Client: The target is the flagellar protein FlgN from Syntrophomonadaceae, possibly just one domain of it: MKNILIENIIHNFEQQRLLCEKMVASAQEQLEILRQAKKAGMPSQVMDIMAERQKLLDDLQVLEVENRALQQQVISELEINEFTLSKLKAKLESEQFANLKEMVNQMGNILKSISEIDDQNQLLMKESLARVNKTKTRVNNQQASKAYNQAKNLK

The starting design is a 90-residue minibinder: MTKEERKKKIEELEKELDELEKEAKEFKKKSSSEEQKSDFSYLLRKIKEAKELAKIIKDSDSPGVDSVLYPLIIIILYLIPQIPFVAKKD

Folding the sequences together gives this model.
């Protein structure tokens, strides 16, 4: 007999995976834009993408909180001391355990993919900030005011 | 965003990074596999990089500093869900 809490956990992970797929796409789009604009500064398109990514991450956090609550119920119900694959293997039907294990692996892989793309995004953004710092010795109040107003409007 | 509002926001994010670092270190210590230990080491490196970026942004007067605040927020909030998934592999 399948444990309903585990099925709800698997469903929640699938919802998270779908949001992570959108995060992969947006992270890759950001990287392509940053590569094309390498010496031209920080494009406004990057700020739009970052706002979209913030919303995706907020939605992921809601799902994670819900998933953790379900995991605590499983810990209590199955009388185990932590929610891990090793502790669950003996407690779940083999097909249900295999499905959970596969979903956990898929989530780990897609999170790692996002991180690898974002390593490159972070490097390019740091380089862009370093270029802005080099130009500040040529005092340009108009440029500073424009950049500040653009960043302020991203709220 | 005013400089004081930015500084306060960054200080709040630094506290979150300290808590994530503490949690990741505890899970790494408990890890039974070298793969899981390596995953937590990777996460700890990412947390350290985020803390260094936060320091640069917090103390900077440079134009365009706000344009990098959102990348920092994304990096920090992205790290939060990874720790539980790495712990589950064990």
């Amino acid at each position: 007999m399948k444990n309903i809490l585990i099925e709800n956990i698997i469903h929640n992970f699938e919802q998270q995976r779908l949001l992570c797929e959108k995060m992969v796409a947006s992270a890759q789009e950001q990287l392509e834009i940053l590569r094309q604009a390498k010496k031209a500064g920080m494009p406004s398109q990057v700020m739009d993408i970052m706002a979209e990514r913030q919303k995706l991450l907020d939605d992921l956090q809601v799902l994670e909180v819900e998933n953790r609550a379900l995991q605590q119920q499983v810990i209590s119900e199955l009388e185990i001391n932590e929610f891990t694959l090793s502790k669950l293997k003996a407690k779940l039907e083999s097909e249900q355990f295999a499905n959970l294990k596969e979903m956990v692996n898929q989530m780990g892989n897609i999170l790692k993919s996002i991180s690898e793309i974002d390593d490159q995004n972070q490097l390019l953004m740091k380089e862009s900030l370093a270029r802005v710092n080099k130009t500040k010795t040529r005092v340009n109040n108009q440029q500073a005011s424009k950049a500040y107003n653009q960043a302020k409007n991203l709220k | 965003m005013t400089k004081e509002e930015r500084k306060k926001k960054i200080e709040e994010l630094e506290k979150e990074l300290d808590e994530l670092e503490k949690e990741a270190k505890e899970f790494k210590k408990k890890s039974s596999s070298e793969e899981q230990k390596s995953d937590f080491s990777y996460l700890l490196r990412k947390i350290k990089e985020a803390k260094e970026l936060a320091k640069i942004i917090k103390d900077s007067d440079s134009p365009g500093v706000d344009s990098v605040l959102y990348p920092l927020i994304i990096i920090i909030l992205y790290l939060i869900p990874q720790i539980p998934f790495v712990a589950k592999k064990d």

Where do they meet?

Consultant: Mostly along target helices. In binder helix 2, Tyr42 hydrogen-bonds to target Ser115 and Lys46 forms a salt bridge with target Asp119, which also lies near binder Glu49. In helix 3, Ser67 rests against target Met47 and Tyr78 against target Leu57. The binder's tail makes backbone hydrogen bonds to target Leu85 and Ser86. All structures and binding changes here are computed, with no measurement to confirm them.

Client: What do I74V and K88I, both in helix 3, do?

Consultant: The design ranks about the same, so neither is kept. Ile88 retains the backbone bond to target Leu85 and adds nonpolar contact with Phe83, Leu85 and Val104. The smaller Val74 still grazes target Leu57 but no longer Gln54. The added packing brings no net gain.

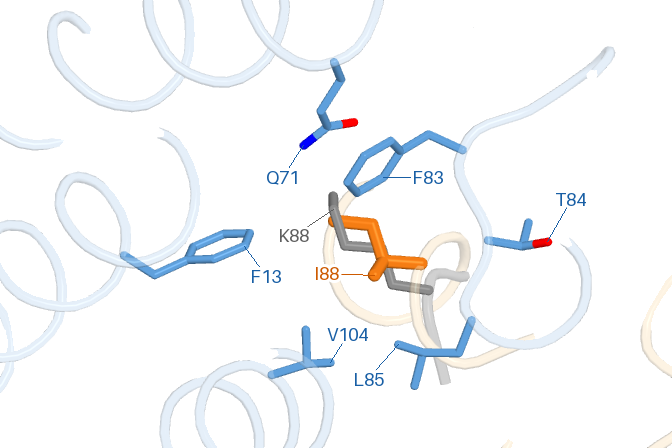
K88I beside target Phe83, Leu85 and Val104, with the old side chain gray, the new one orange and target residues blue. In every panel, a dashed line is a polar contact in that particular model; the discussion ignores those that don't recur across predictions.

Client: And P63Q, in the loop before helix 3, with Y78E?

Consultant: That pair ranks worse and is dropped. Tyr78 lies against target Leu57, whereas Glu78 finds no lasting partner, plausibly because a carboxylate suits a leucine surface poorly. Position 63 has no steady contact either way, though losing proline could alter the loop.

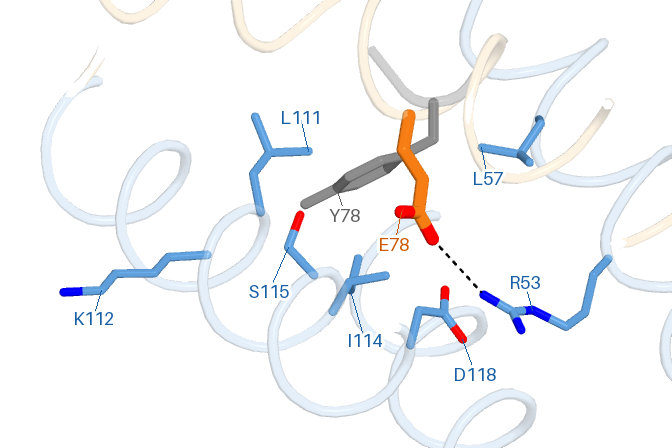
Y78E with target Arg53, Leu57, Ile114 and Asp118.

Client: How do Y42W in helix 2 and P71L in helix 3 fare?

Consultant: The modelled interaction gets much stronger, making this the best design so far. Trp42 trades the hydrogen bond to target Ser115 for packing against Lys112 and Ser115. Pro71 only brushes target Met50, but Leu71 settles against Asp118, Asn121, Gln122 and Met125. The binder shifts, bringing its Tyr70 onto target Met47 and its Ile74 onto Leu57. Both substitutions offer more nonpolar surface, and removing proline may steady the helix, but the credit cannot be divided.

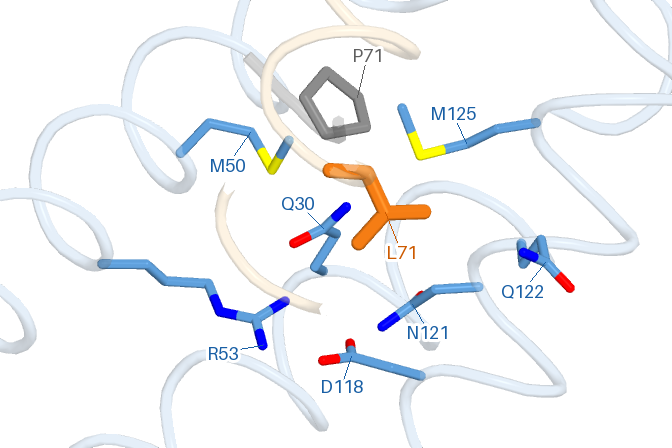
P71L among target Met50, Asp118, Asn121, Gln122 and Met125.

Client: Building on that, what about P63V in the loop and L77W in helix 3?

Consultant: They are predicted to destabilize the complex greatly and are discarded. Leu77 touches target Leu57; Trp77 also reaches Cys20, Leu60 and Leu111 and hydrogen-bonds to Glu64. Val63 merely skims target Leu129. Elsewhere, binder Ile74 leaves Leu57 and binder Gln82 loses its hydrogen bond to target Ser115, so the ring's new contacts may come at its neighbours' expense.

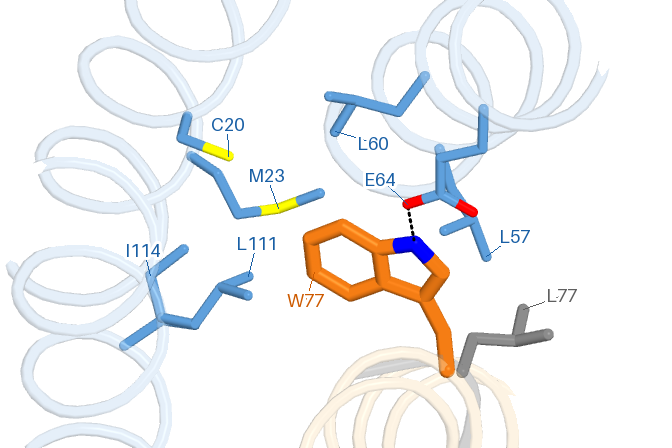
L77W with target Cys20, Leu57, Leu60, Glu64 and Leu111.

Client: Suppose L77W is paired with the loop substitution G64A?

Consultant: The ranking is essentially unchanged, and neither is adopted. Trp77 sits much as before, adding target Ile114, and Ala64 firms up glycine's faint contact with target Met42. However, binder Trp42 leaves target Ser115 and binder Leu71 leaves Met125. Tryptophan can evidently be accommodated, which casts suspicion on P63V in the previous step, unless Ala64 compensates here.

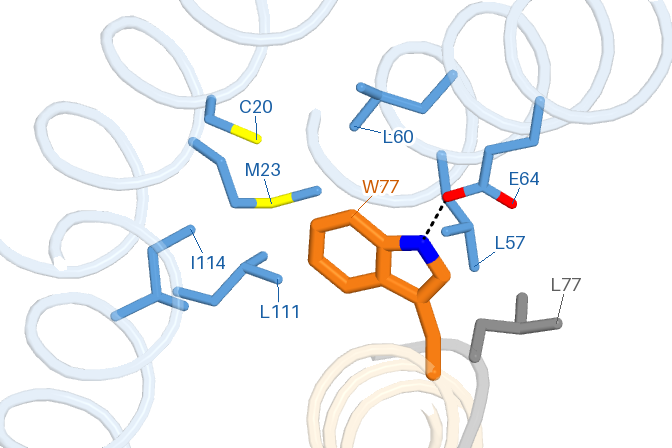
L77W with target Leu57, Leu60, Glu64, Leu111 and Ile114.

Client: What comes of S62R in the loop with L71I?

Consultant: Affinity is expected to fall sharply, so both are rejected. Arg62 turns a light touch into packing on target Leu129 and a hydrogen bond to Asn133. But Ile71 loses leucine's whole patch, from target Asp118 to Met125, and the binder shifts. Isoleucine branches next to the backbone and may fit badly here, although Arg62 could also drive the movement.

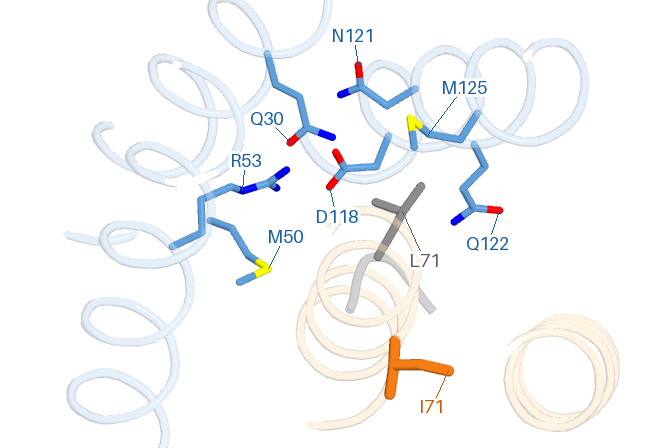
L71I with target Asp118, Asn121, Gln122 and Met125.

Client: And I57A in helix 2 with Y78D?

Consultant: This ranks far worse and is not kept. Beforehand, Ile57 grazes target Leu129, and Tyr78 nestles against target Met23, Leu57 and Ile114. The variant cannot be placed reliably, so its contacts are unknown. A short acid probably suits that greasy patch poorly, and Ala57 might weaken the binder's own fold.

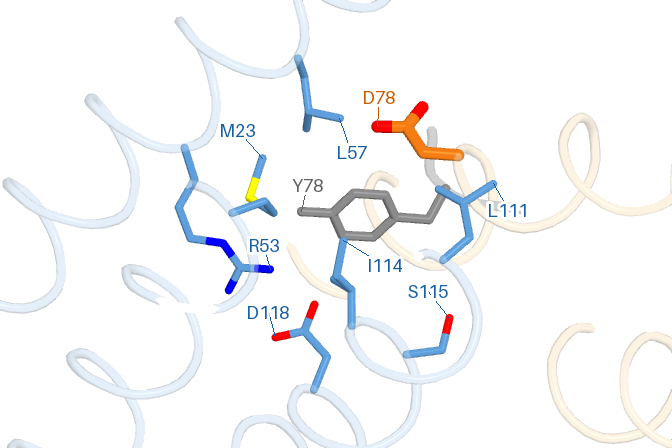
Y78D, with the variant laid onto the earlier design's pose, near target Met23, Leu57 and Ile114.

Client: How about the loop neighbours D61N and S62P?

Consultant: The modelled interaction becomes much weaker, and they are set aside. Position 61 has no steady partner before or after. Pro62 presses on target Val132, where serine lightly touches Leu129, Val132 and Asn133. Farther off, binder Pro81, Gln82 and Asp90 lose contacts with target Leu111, Ser115 and Ser86, respectively. A stiffer loop might change how helix 3 lies.

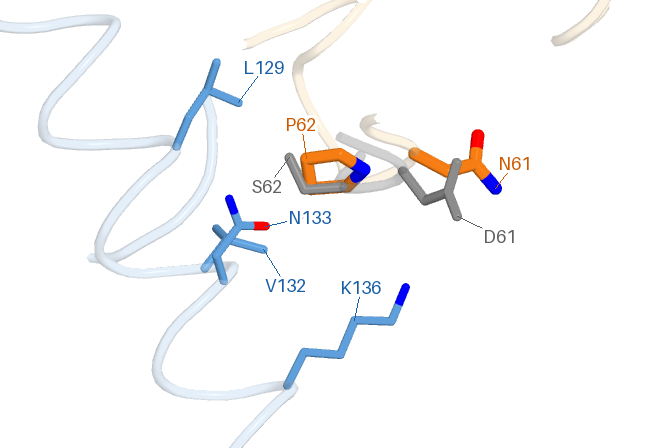
S62P and D61N near target Leu129, Val132 and Asn133.

Client: What happens with K46R in helix 2 and D90Y at the tail?

Consultant: They are expected to reduce affinity and are not retained. Arg46 keeps the salt bridge to target Asp119 and adds packing there. Tyr90 removes a like charge near target Glu82 while preserving backbone bonding to Ser86. Both look harmless, and apart from binder Pro81 leaving target Leu111, the contacts offer no explanation.

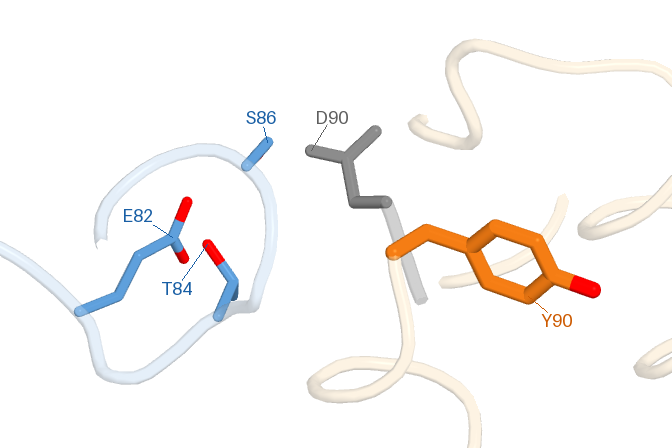
D90Y beside target Glu82, Thr84 and Ser86.

Client: And L53A in helix 2 with S60F in the loop?

Consultant: A large destabilization of the complex is predicted, so neither stays. Leu53 lies against target Gln122 and Lys126, which alanine can hardly reach. Phe60 adds packing on target Leu129 and Asn133, where serine only skims Leu129, but binder Ser67, Gln82 and Asp90 lose contacts. Leucine's bulk probably matters, though Phe60 may share the blame.

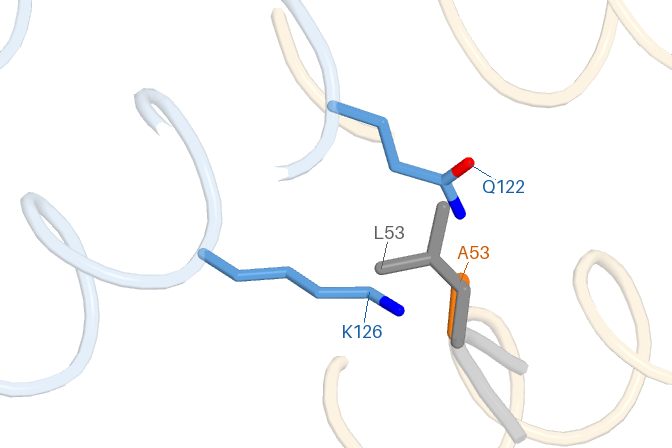
L53A facing target Gln122 and Lys126.

Client: What about E49L in helix 2 and I75L in helix 3?

Consultant: The result ranks much worse and is dropped. Leu49 removes the negative charge near target Asp119 but only brushes Gln122. Leu75, like isoleucine, makes marginal contact with target Asp118 and Gln122. Binder Gln82 loses its bond to target Ser115 while other polar contacts form, and none of this clearly explains so large a fall.

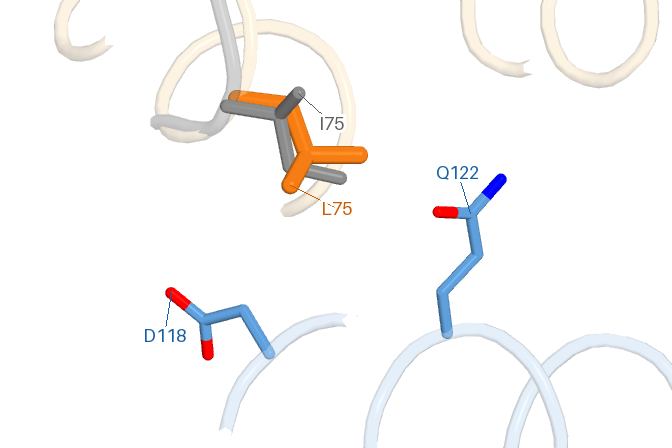
I75L near target Asp118 and Gln122.

Client: How do V65L and K88V, at opposite ends of helix 3, compare?

Consultant: The modelled interaction weakens, so they are left out. Leu65 fits more closely against target Leu129 than valine does. Val88 keeps lysine's contacts with target Phe83 and Leu85 and adds Val104. Binder Pro81 leaves target Leu111, but otherwise the contacts give little reason for the decline.

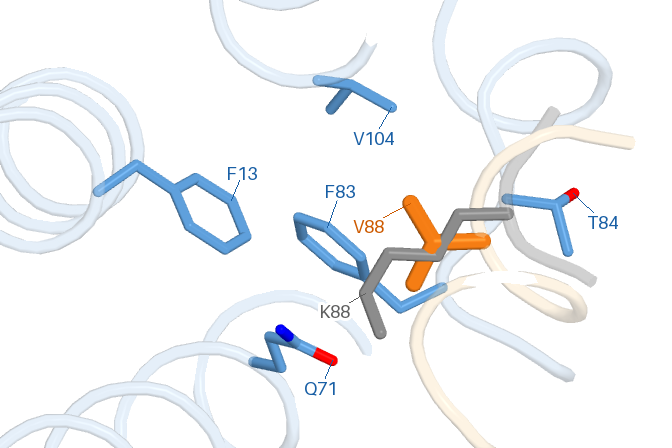
K88V with target Phe13, Phe83 and Val104.

Client: And E49Q with K88L?

Consultant: These are predicted to stabilize the complex, giving a new best design so far. Gln49 removes the likely repulsion from target Asp119 and, unlike leucine, stays polar as it grazes Asp119 and Gln122. Leu88 keeps the Phe83 contact and Leu85 backbone bond and adds target Phe13 and Thr84. Neither isoleucine nor valine packs against Phe13, so leucine's shape may help, though neither substitution is isolated. The gain comes despite binder Pro81 leaving target Leu111 and Gln82 losing its bond to Ser115, so those losses alone probably do not explain earlier declines.

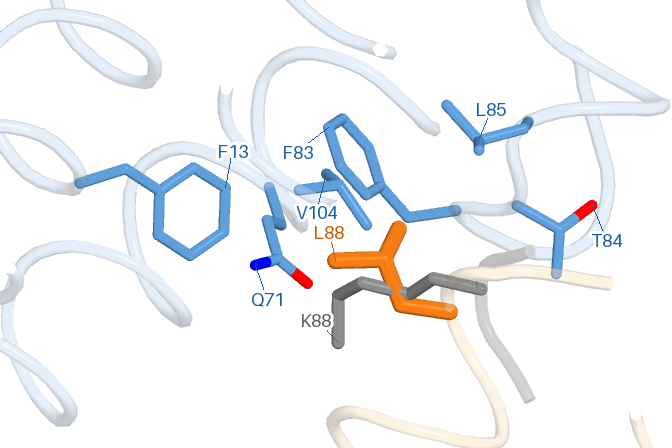
K88L among target Phe13, Phe83, Thr84 and Leu85.

Client: From there, what do L77R and P84Q in helix 3 bring?

Consultant: They are expected to enhance affinity, and both join the best design so far. Arg77 preserves leucine's packing on target Leu57, forms a salt bridge with Asp58, and hydrogen-bonds to Gln54, Gln61 and the Leu57 backbone. Its long stem and charged tip appear to suit this mixed surface. Gln84 just reaches target Arg68, where proline has no steady contact, and might also help by regularizing the helix.

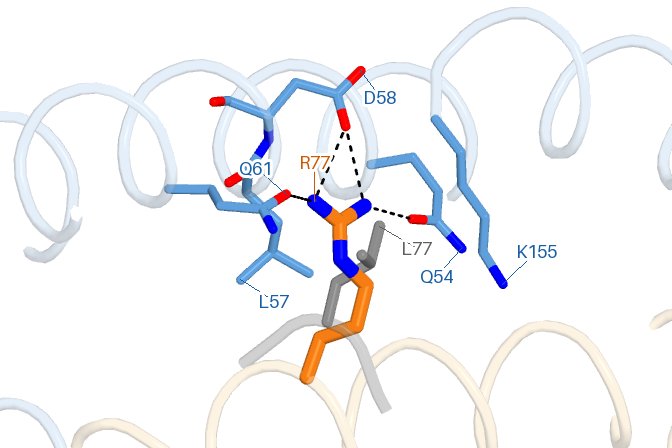
L77R with target Gln54, Leu57, Asp58 and Gln61.

Client: What follows from L71F and Y78I?

Consultant: Predicted affinity holds about level, and the pair is not adopted. Phe71 keeps leucine's contacts with target Asn121, Gln122 and Met125 and adds Met50 and Asp118. Ile78 gives up tyrosine's hydrogen bond to target Asp118 and its close packing on Ile114, Ser115 and Asp118, leaving only glancing contacts. A gain at one position may offset a loss at the other.

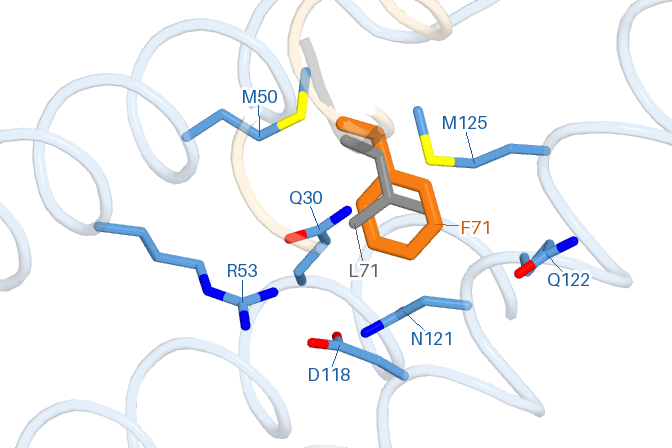
L71F among target Met50, Asp118, Asn121, Gln122 and Met125.

Client: And I74V with Y78Q?

Consultant: It ranks much the same, so the best design so far stands. Val74 holds target Arg53 and Leu57 but lets go of Met50 and Gln54. Gln78 lacks the ring's packing, yet hydrogen-bonds to target Arg53 and Asp118. Both uncharged replacements at 78 appear tolerable, whereas both acids come in weaker, earlier variants, perhaps partly because target Asp118 is close.

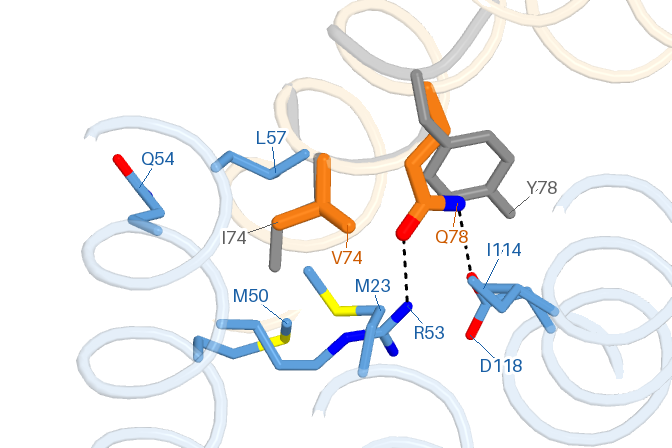
Y78Q and I74V with target Met50, Arg53, Gln54, Leu57 and Asp118.

Client: Which design comes out best overall?

Consultant: The one carrying Y42W, E49Q, P71L, L77R, P84Q and K88L. It ranks far better than the start, with a confidently predicted interface: MTKEERKKKIEELEKELDELEKEAKEFKKKSSSEEQKSDFSWLLRKIKQAKELAKIIKDSDSPGVDSVLYLLIIIIRYLIPQIQFVALKD

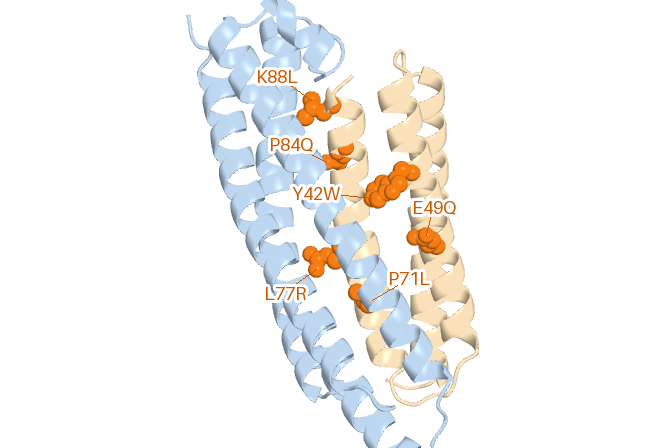
The final complex, with the target pale blue, the binder pale orange and side chains that differ from the start as orange spheres.

Client: So what does this target want from a binder?

Consultant: The predictions favor a long, largely nonpolar face on helix 3. Leucine, or possibly phenylalanine, at 71 covers target Asn121, Gln122 and Met125, and isoleucine or valine at 74 meets Arg53 and Leu57. Binder Phe85 and Leu88 gather around target Phe13 and Val104, while the tail backbone pairs with Leu85 and Ser86. Arginine is favored at 77, near target Asp58, and an uncharged residue such as tyrosine at 78, near Asp118.

In helix 2, they favor tryptophan at 42 against target Lys112 and Ser115, lysine at 46 and neutral glutamine at 49 by Asp119, and leucine at 53 against Gln122 and Lys126.

They disfavor acids at 78, isoleucine at 71, trimming 53 or 57 to alanine, and remodelling loop positions 60 to 63. Because substitutions come in pairs, each preference is an inference, and extra contacts alone do not guarantee stronger predicted binding.